A histidine on a surface loop is the most distinctive residue of this site, one of the pair with which Rieske proteins hold their iron-sulfur cluster. The target is the Rieske (2Fe-2S) protein from Hydrogenophaga, possibly a single domain of it, and the binder is an antibody Fv. All structures and binding effects here come from computer modelling, not from experiment.

Target sequence: MTDWVDAGDASRLDAAGRTLVRIQGHQIVVFRSADTLHAIDDSCPHSGASLCTGRLDDSGHVKCPAHGLRFRLSDGRMAGSPKGAAALTARVYPVRVSDGVIQIQLGGDGG

Starting heavy and light variable domains: VH: EVQLVESGGGLVQPGGSLRLSCAASGFTSSKYAMTWVRQAPGKGLEWVSVILDGGLTFYADSVKGRFTISRHNSKNTLFLQMNSLRAEDTAVYYCARVQKQMYMDVWGQGTTVTVSS VL: DIQMTQSPSSLSASVGDRVTITCRASQSIYDDLNWYQQKPGKAPKLLIFAASKLHTGAPSRFSGSGSGTDFTLTISSLQPEDFATYYCQQYFDATSITFGQGTKLEIK

In silico complex, binder last:
Amino acid sequence: MTDWVDAGDASRLDAAGRTLVRIQGHQIVVFRSADTLHAIDDSCPHSGASLCTGRLDDSGHVKCPAHGLRFRLSDGRMAGSPKGAAALTARVYPVRVSDGVIQIQLGGDGG
Amino acid sequence: EVQLVESGGGLVQPGGSLRLSCAASGFTSSKYAMTWVRQAPGKGLEWVSVILDGGLTFYADSVKGRFTISRHNSKNTLFLQMNSLRAEDTAVYYCARVQKQMYMDVWGQGTTVTVSS
Amino acid sequence: DIQMTQSPSSLSASVGDRVTITCRASQSIYDDLNWYQQKPGKAPKLLIFAASKLHTGAPSRFSGSGSGTDFTLTISSLQPEDFATYYCQQYFDATSITFGQGTKLEIK
């Protein structure tokens, strides 16, 4: 069973299209991209640097500020030409807005 | 002072192997991404490989499967193992320190690899 | 791969001239562009990072501009020691770094 957890008022997205949330020991950044919400671990899977501070591009990727690895917001896959087993994936979470509140599913693998 | 010194270049026959070393001093190389860049005689710069501070590696298509970048943290040394060498691998090989934003702020003076019968 | 095309391939100029070298990317790379100077027989040296930021120790006569696909390196008043080849380098794709083919600057 996977519950939706309240992650704060959706108005937090108004200024910059992103907000960092801490819920149940997770640090997750919520991005608005192309009118769609995405929730992704804030910690870059390579370096631990904050993805909340990363550049969001027009193709729906966030760029880690440390060494510029880019992760697709829809599934967390690393962009570029990585080898299969060496490729990194950032964890993504289901996210929605219900009655003006951001909600995130923390259970399972996000899949 | 921050320095990088390459070694291990030389003359080798096609199909042979060489291992290049890059000794770092004045900084802890494991805290940085490190890269190899080569330059064939009379040609431009060509990126070869990078190892990130977390250990993740990437390779140019021209060397993928033949070259391996690695490092030995206690020796503060970067390596490039080059196998199945070809004439087109003939170049000066530079190692460089990579800062955030993937710029190469410290370079060695290079080591020459010649692949010839 | 992101292709980086420099123009011109070579040029000659006189001491004191203002020199402009361009670099074009095959897709938008935002400002993920660096410039290097290389003198014959020497390792490259970083001049500019993030398209426009002057590296510490680079002479202030060098400047960089541009974003997206079109970038420019400018030398405001050419000096004899600026005789070199200049390379741009993208890092938008950190998994496949590419350099431009180089621009050779000769002093008349």
């Amino acid at each position: 069973m996977t519950d939706w957890v309240d992650a704060g008022d959706a108005s937090r997205l108004d200024a910059a299209g992103r907000t960092l949330v801490r819920i149940q020991g997770h640090q997750i950044v919520v991005f608005r991209s192309a009118d769609t919400l995405h929730a992704i671990d804030d910690s870059c899977p390579h370096s631990g640097a904050s993805l909340c501070t990363g550049r969001l591009d027009d193709s729906g990727h966030v760029k880690c500020p440390a060494h510029g690895l880019r992760f697709r917001l829809s599934d967390g896959r690393m962009a570029g030409s990585p080898k299969g087993a060496a490729a990194l994936t950032a964890r993504v979470y289901p996210v929605r807005v219900s009655d003006g509140v951001i909600q995130i599913q923390l259970g399972g693998d996000g899949g | 002072e921050v320095q990088l010194v390459e070694s291990g270049g030389g003359l080798v026959q096609p199909g042979g192997s060489l291992r290049l070393s890059c000794a770092a001093s004045g900084f802890t190389s494991s805290k940085y991404a490190m890269t190899w860049v080569r330059q064939a005689p009379g040609k431009g710069l060509e990126w070869v490989s990078v190892i990130l501070d977390g250990g993740l590696t990437f390779y140019a298509d021209s060397v993928k499967g033949r070259f391996t970048i690695s490092r030995h943290n206690s020796k503060n040394t970067l390596f490039l193992q080059m196998n199945s060498l070809r004439a087109e691998d003939t170049a000066v090989y530079y190692c460089a320190r990579v800062q955030k934003q993937m710029y190469m702020d410290v370079w060695g003076q290079g080591t020459t690899v010649t692949v010839s019968s | 791969d992101i292709q980086m095309t420099q123009s011109p391939s070579s040029l000659s100029a006189s001491v004191g001239d203002r020199v402009t070298i361009t670099c074009r990317a095959s897709q938008s790379i935002y400002d993920d562009l660096n410039w290097y100077q290389q003198k014959p027989g020497k390792a490259p040296k970083l001049l500019i990072f993030a398209a426009s930021k002057l590296h510490t120790g680079a002479p202030s006569r060098f400047s960089g501009s541009g974003s997206g696909t079109d970038f420019t390196l400018t030398i405001s008043s050419l000096q004899p020691e600026d005789f070199a080849t200049y390379y741009c380098q993208q890092y938008f794709d950190a998994t496949s770094i590419t350099f431009g083919q180089g621009t050779k600057l000769e002093i008349k």

Numbering is sequential along each chain and follows no antibody scheme. Antibody residues are marked heavy or light, and unmarked residues are the target's. At the start, heavy CDR-H2 lies against His46, His67 and Leu69, light CDR-L1 faces Arg55 and Lys63, and light CDR-L3 reaches the strand from Gly68 to Arg70. Each design mutates the running best, initially the starting antibody.

## Design 1: heavy 100, light 32 and 91

The mutations are heavy Lys100 to Leu, light Asp32 to Glu and light Tyr91 to His. The lysine grazes Ala66 and His67, the aspartate forms salt bridges with Arg55 and Lys63, and the tyrosine brushes Lys63.

The set is predicted to be damaging. Heavy Leu100 rests on Ala66, light Glu32 keeps the salt bridges, and the light His91 backbone hydrogen-bonds to Lys63. Heavy Lys64 leaves Lys83, but the contacts offer no clear explanation.

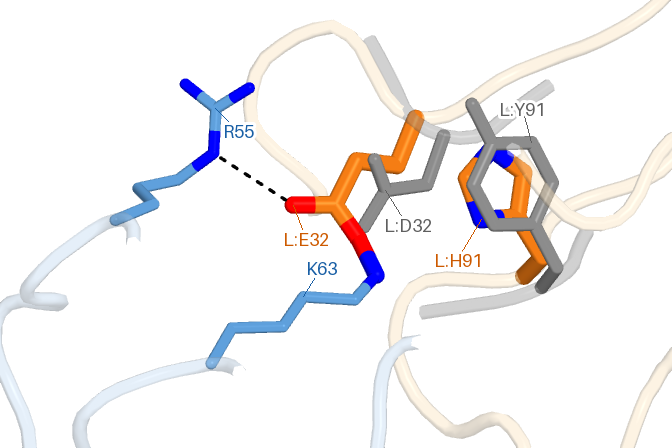
Light Asp32 to Glu and light Tyr91 to His beside Arg55 and Lys63, with old side chains gray, new ones orange and target residues blue. Dashes in these pictures mark polar contacts in a single prediction; the text follows the consensus of the predictions, so the two can differ.

## Design 2: heavy 52, light 94

Heavy Leu52 to Tyr replaces a side chain nestled against His46 and Leu69, while light Ala94 to Arg changes one resting on Gly68.

A large predicted loss follows, and the model cannot place the antibody reliably. Both residues are much bigger than their predecessors, so either may crowd the interface.

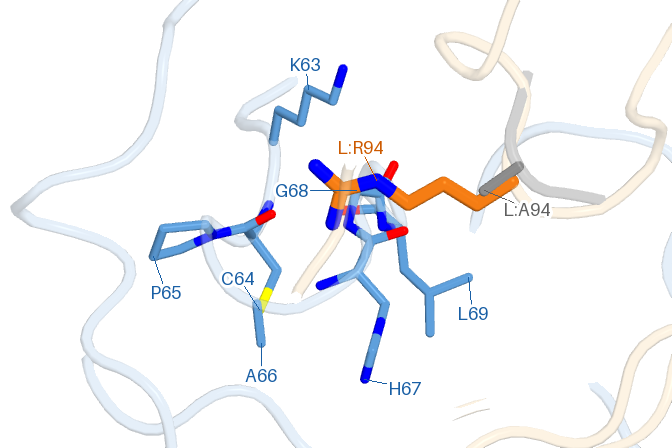
Light Ala94 to Arg, laid onto the earlier pose, near His67, Gly68 and Leu69.

## Design 3: heavy 52 and 54

Heavy Leu52 to Ala shortens the same leucine, and heavy Gly54 to Ile adds a side chain where the loop skims His46.

This is expected to be a much weaker binder, with no dependable docked structure. Alanine probably cannot span His46 and Leu69, though the isoleucine may share responsibility.

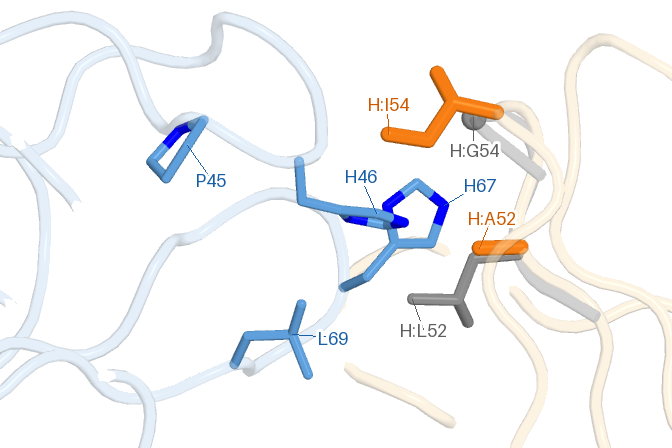
Heavy Leu52 to Ala and heavy Gly54 to Ile near His46, His67 and Leu69.

## Design 4: heavy 53, light 92

Heavy Asp53 to Ser is paired with light Phe92 to Trp. The aspartate hydrogen-bonds to His67, and the phenylalanine lies against Arg70.

The pair is predicted to be severely damaging, and the binding mode becomes uncertain. Serine may fall short of His67, or the larger ring may fit poorly beside Arg70.

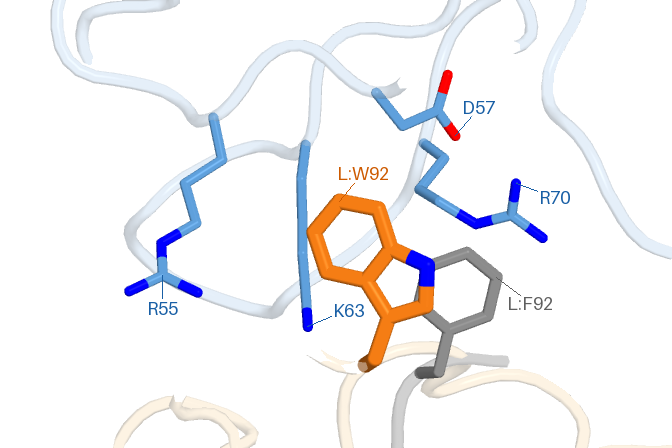
Light Phe92 to Trp among Arg55, Asp57, Lys63 and Arg70.

## Design 5: heavy 54 and 100

Heavy Gly54 to Ser and heavy Lys100 to Trp alter residues with only glancing contacts, the first with His46 and the second with Ala66 and His67.

The result is a predicted loss. Yet heavy Ser54 and heavy Asp53 now hydrogen-bond to His46, and heavy Trp100 covers Pro65 and Ala66. As in design 1, a hydrophobic residue at heavy 100 adds contact without evident benefit, perhaps because this spot suits a flexible, charged side chain.

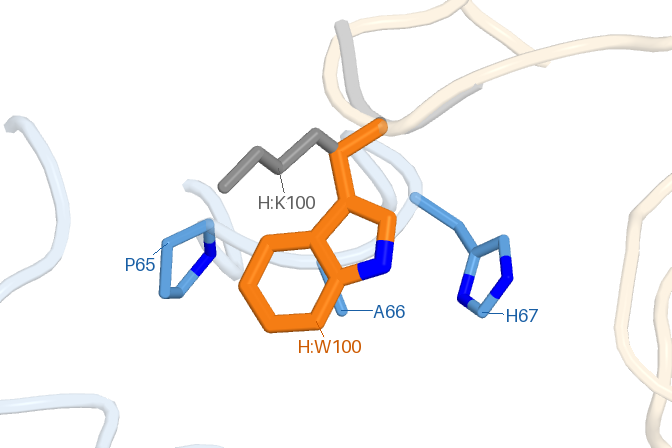
Heavy Lys100 to Trp beside Pro65, Ala66 and His67.

## Design 6: heavy 53, 54 and 101

This design combines heavy Asp53 to Leu, heavy Gly54 to Phe and heavy Gln101 to Asp. The original aspartate hydrogen-bonds to His67, while the glycine and glutamine just reach His46 and Ala66, respectively.

The combination is predicted to be tolerated, without displacing the running best. Heavy Leu53 leans on His67 and hydrogen-bonds to His46 through its backbone, heavy Phe54 meets His46, and heavy Asp101 makes only faint contacts. Nonpolar contact with the histidine rings may compensate for the lost side-chain hydrogen bond.

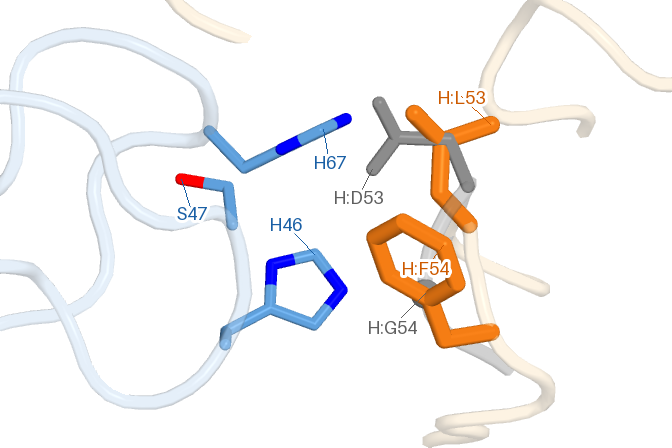
Heavy Asp53 to Leu and heavy Gly54 to Phe beside His46, Ser47 and His67.

## Design 7: heavy 52 and 100

Heavy Leu52 to Ile reshapes the side chain on His46 and Leu69, and heavy Lys100 to Arg keeps the positive charge near Ala66 and His67.

Predicted binding is essentially unchanged, so the starting antibody stays the running best. Heavy Ile52 retains the leucine's partners and adds His67, while heavy Arg100 grazes Pro65 and Ala66. Similar size and chemistry probably explain the tolerance.

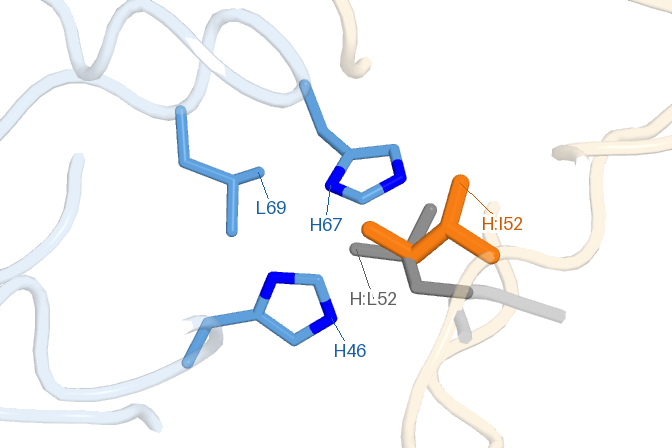
Heavy Leu52 to Ile among His46, His67 and Leu69.

## Design 8: light 94

Light Ala94 to Val is the only mutation, at the CDR-L3 position resting on Gly68.

It is predicted to be advantageous and becomes the running best. Valine keeps the Gly68 contact and also reaches Leu69. Because glycine has no side chain, it plausibly leaves a shallow hollow that a compact, branched residue fills better than alanine.

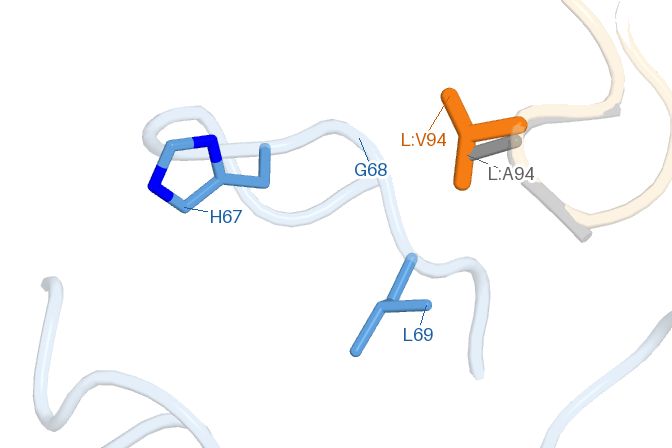
Light Ala94 to Val beside His67, Gly68 and Leu69.

## Design 9: light 30 and 92

Light Tyr30 to Phe comes with light Phe92 to Leu. The tyrosine lies across Arg55 and Asp57 and hydrogen-bonds to the Asp58 backbone. Light Phe92 sits against Arg70 and hydrogen-bonds to it through its own backbone.

A weaker binder is expected. Light Phe30 keeps the ring contacts but lacks the hydroxyl and loses the Asp58 bond. Light Leu92 retains the Arg70 contacts and adds a backbone bond to Lys63. The cost may lie in the missing hydroxyl, the loss of a flat ring against arginine, or both.

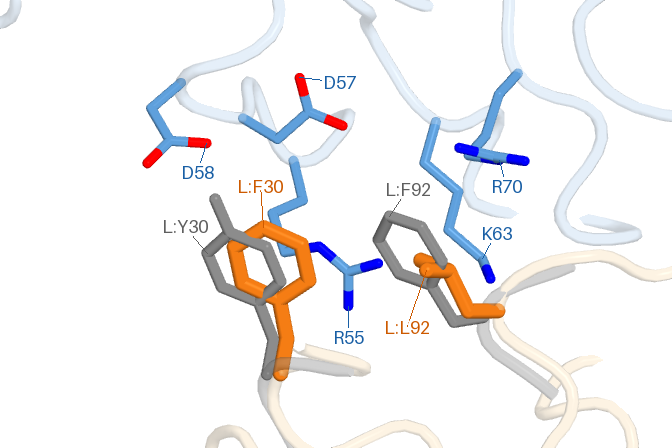
Light Phe92 to Leu and light Tyr30 to Phe near Arg55, Asp57, Asp58, Lys63 and Arg70.

## Design 10: heavy 55, light 92 and 94

The mutations are heavy Gly55 to His, light Phe92 to Arg and light Val94 to Leu. The glycine skims His46, the phenylalanine meets Arg70, and the valine touches Gly68 and Leu69.

The predicted loss is large, and no trustworthy complex emerges. An arginine near Arg70 and Lys63 could be repelled, and leucine may overfill the space at Gly68, but neither effect is isolated.

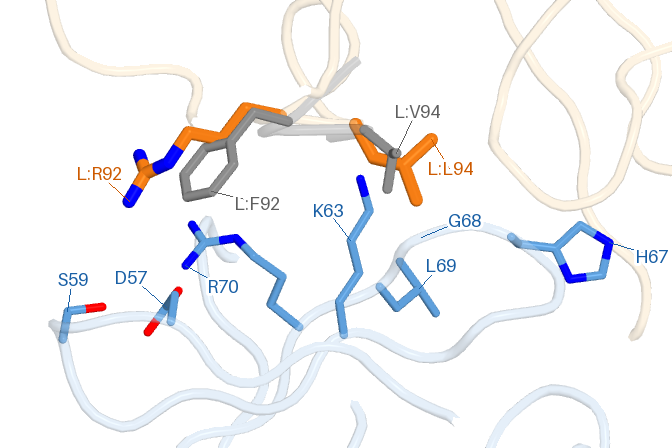
Light Phe92 to Arg and light Val94 to Leu near Lys63, Gly68, Leu69 and Arg70.

## Design 11: heavy 52, 53 and 56

Heavy Leu52 to Tyr, heavy Asp53 to Leu and heavy Leu56 to Phe all fall in CDR-H2. In the running best, heavy Leu52 contacts His46, His67 and Leu69, heavy Asp53 hydrogen-bonds to His67, and heavy Leu56 touches His46 and Leu88.

Together they are predicted to be very damaging, leaving the antibody's placement unresolved. Since heavy Leu53 is tolerated in design 6, the bulky rings are likelier causes, especially heavy Tyr52, which also appears in design 2.

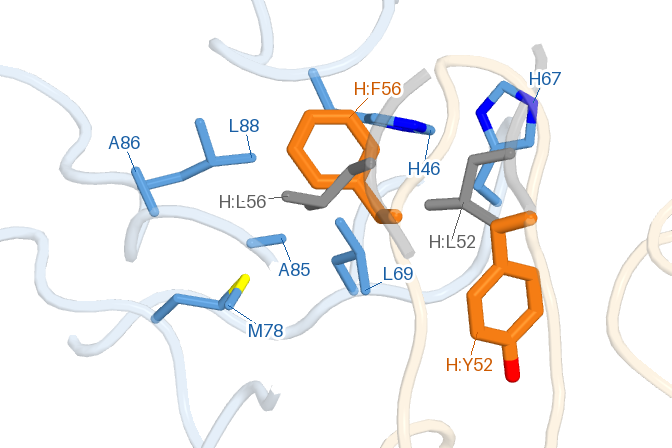
Heavy Leu56 to Phe and heavy Leu52 to Tyr near His46, His67, Leu69, Met78 and Leu88.

## Design 12: heavy 54, light 32 and 92

Heavy Gly54 to His joins light Asp32 to Tyr and light Phe92 to Glu. The glycine backbone now hydrogen-bonds to His46, the aspartate pairs with Arg55 and Lys63, and the phenylalanine lies along Arg70.

A far weaker binder is expected, and the model settles on no convincing arrangement. Tyrosine cannot form the aspartate's salt bridges, a plausible cause. Glutamate might seem a natural partner for Arg70, but it does not rescue this combination.

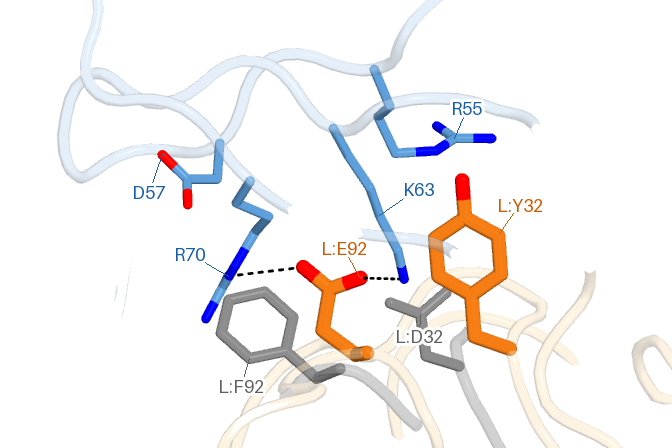
Light Phe92 to Glu and light Asp32 to Tyr near Arg55, Asp57, Lys63 and Arg70.

## Design 13: heavy 54, 57 and 101

Here the mutations are heavy Gly54 to Lys, heavy Thr57 to Ser and heavy Gln101 to Ser. The glycine backbone bonds to His46, the threonine has no lasting target contact, and the glutamine brushes Ala66.

The outcome is a predicted gain, and all three enter the running best. Heavy Ser101 settles against His67, heavy Lys54 grazes His46 and Ser47, and heavy Ser57 stays clear. The backbone bond to His46 passes to heavy Asp53, and heavy Leu56 leaves Leu88. A small serine may let CDR-H3 approach more closely, though the credit cannot be divided.

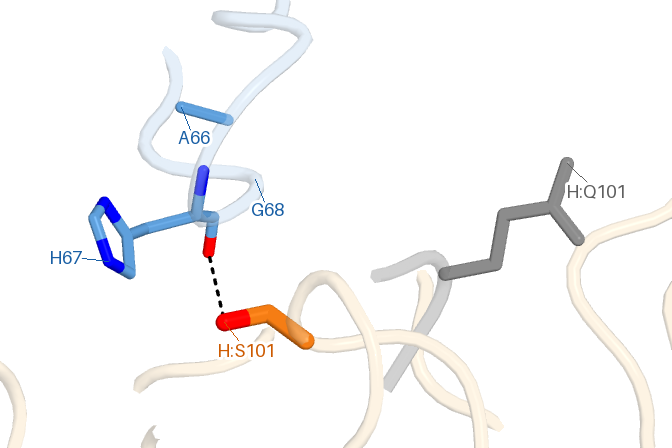
Heavy Gln101 to Ser near Ala66, His67 and Gly68, with the old binder laid onto the new pose.

## Design 14: heavy 53 and 55

Heavy Asp53 to Pro is combined with heavy Gly55 to Asp. The original aspartate now hydrogen-bonds to His46 through both side chain and backbone, while the glycine has no stable contact.

This pair is predicted to be advantageous and is carried into the running best. Heavy Pro53 keeps the backbone bond and sets its ring against His67, which heavy Leu52 no longer touches. Proline may stiffen the loop in a useful shape, although heavy Asp55, still off the target, could contribute indirectly.

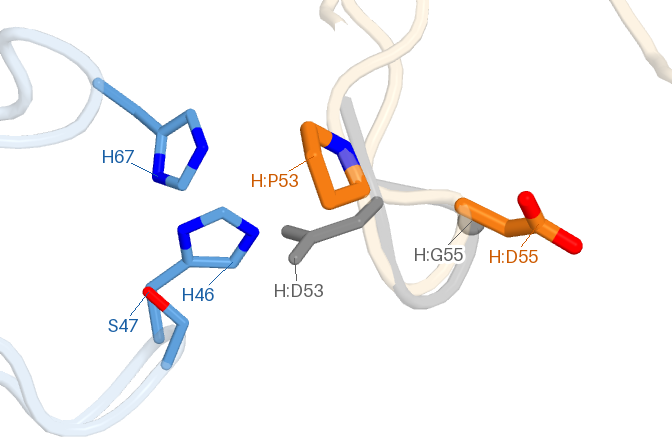
Heavy Asp53 to Pro and heavy Gly55 to Asp near His46, Ser47 and His67.

## Design 15: heavy 52 and 59, light 94

Heavy Leu52 to Val accompanies heavy Tyr59 to Asp and light Val94 to Gln. The leucine spans His46 and Leu69, the tyrosine grazes Lys83, and light Val94 covers Gly68 and Leu69.

A large loss is predicted. Heavy Val52 and light Gln94 both lose Leu69, heavy Leu56 shifts from His46 to Pro82 and Leu88, and the bonds from light Asp31 to Arg55 and light Phe92 to Arg70 disappear. Heavy Asp59 gains a salt bridge with Lys83, which apparently cannot offset the loosened center.

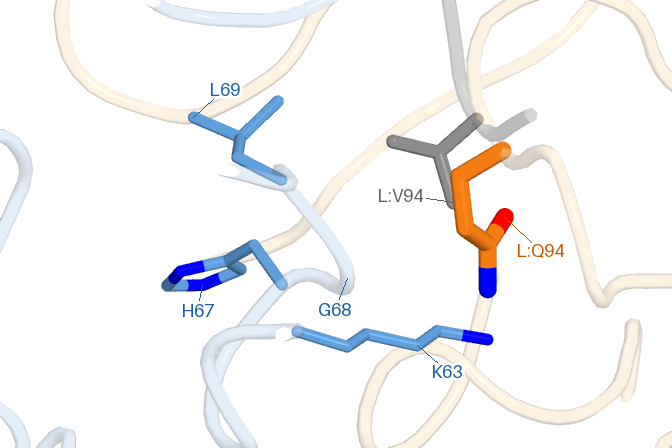
Light Val94 to Gln near Lys63, His67, Gly68 and Leu69.

## The overall best design

Design 14 is the overall best, expected to be a much stronger binder than the start, with a confidently modelled interface. It carries light Ala94 to Val and the heavy mutations Asp53 to Pro, Gly54 to Lys, Gly55 to Asp, Thr57 to Ser and Gln101 to Ser.

Final sequence: VH: EVQLVESGGGLVQPGGSLRLSCAASGFTSSKYAMTWVRQAPGKGLEWVSVILPKDLSFYADSVKGRFTISRHNSKNTLFLQMNSLRAEDTAVYYCARVQKSMYMDVWGQGTTVTVSS VL: DIQMTQSPSSLSASVGDRVTITCRASQSIYDDLNWYQQKPGKAPKLLIFAASKLHTGAPSRFSGSGSGTDFTLTISSLQPEDFATYYCQQYFDVTSITFGQGTKLEIK

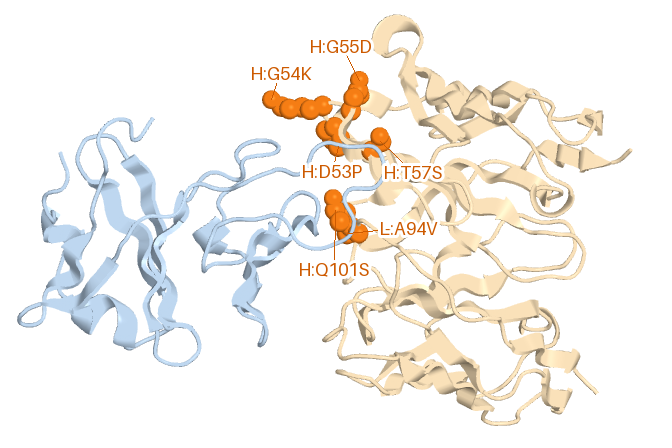
The final complex, with the target pale blue, the binder pale orange and side chains that differ from the start as orange spheres.

## What this target wants

The predictions favor a closely fitted nonpolar center around Leu69, formed by heavy Leu52, heavy Leu56, heavy Phe58 and light Val94. Heavy 52 suits leucine or isoleucine. Light 94 suits valine, the only mutation whose predicted benefit is isolated. Near the histidines, the favored design has heavy Pro53 against His67 with its backbone bonded to His46, and a small, polar heavy Ser101 hydrogen-bonded to the backbone of Ala66 and His67.

Around this center, the predictions favor acidic light Asp31 and light Asp32 facing Arg55, with the latter also reaching Lys63. They also favor keeping light Tyr30 for its bond to Asp58 and light Phe92 against Arg70. At the rim, heavy Asp61 and light Asp1 pair with Lys83.

The changes to avoid, all inferred from combined mutations, are shrinking heavy 52 or making it aromatic, going beyond valine's size at light 94, replacing light Phe92, removing the charge at light 32, and making heavy 100 hydrophobic. Added contacts at the edge do not appear to repay a poorer fit at the center.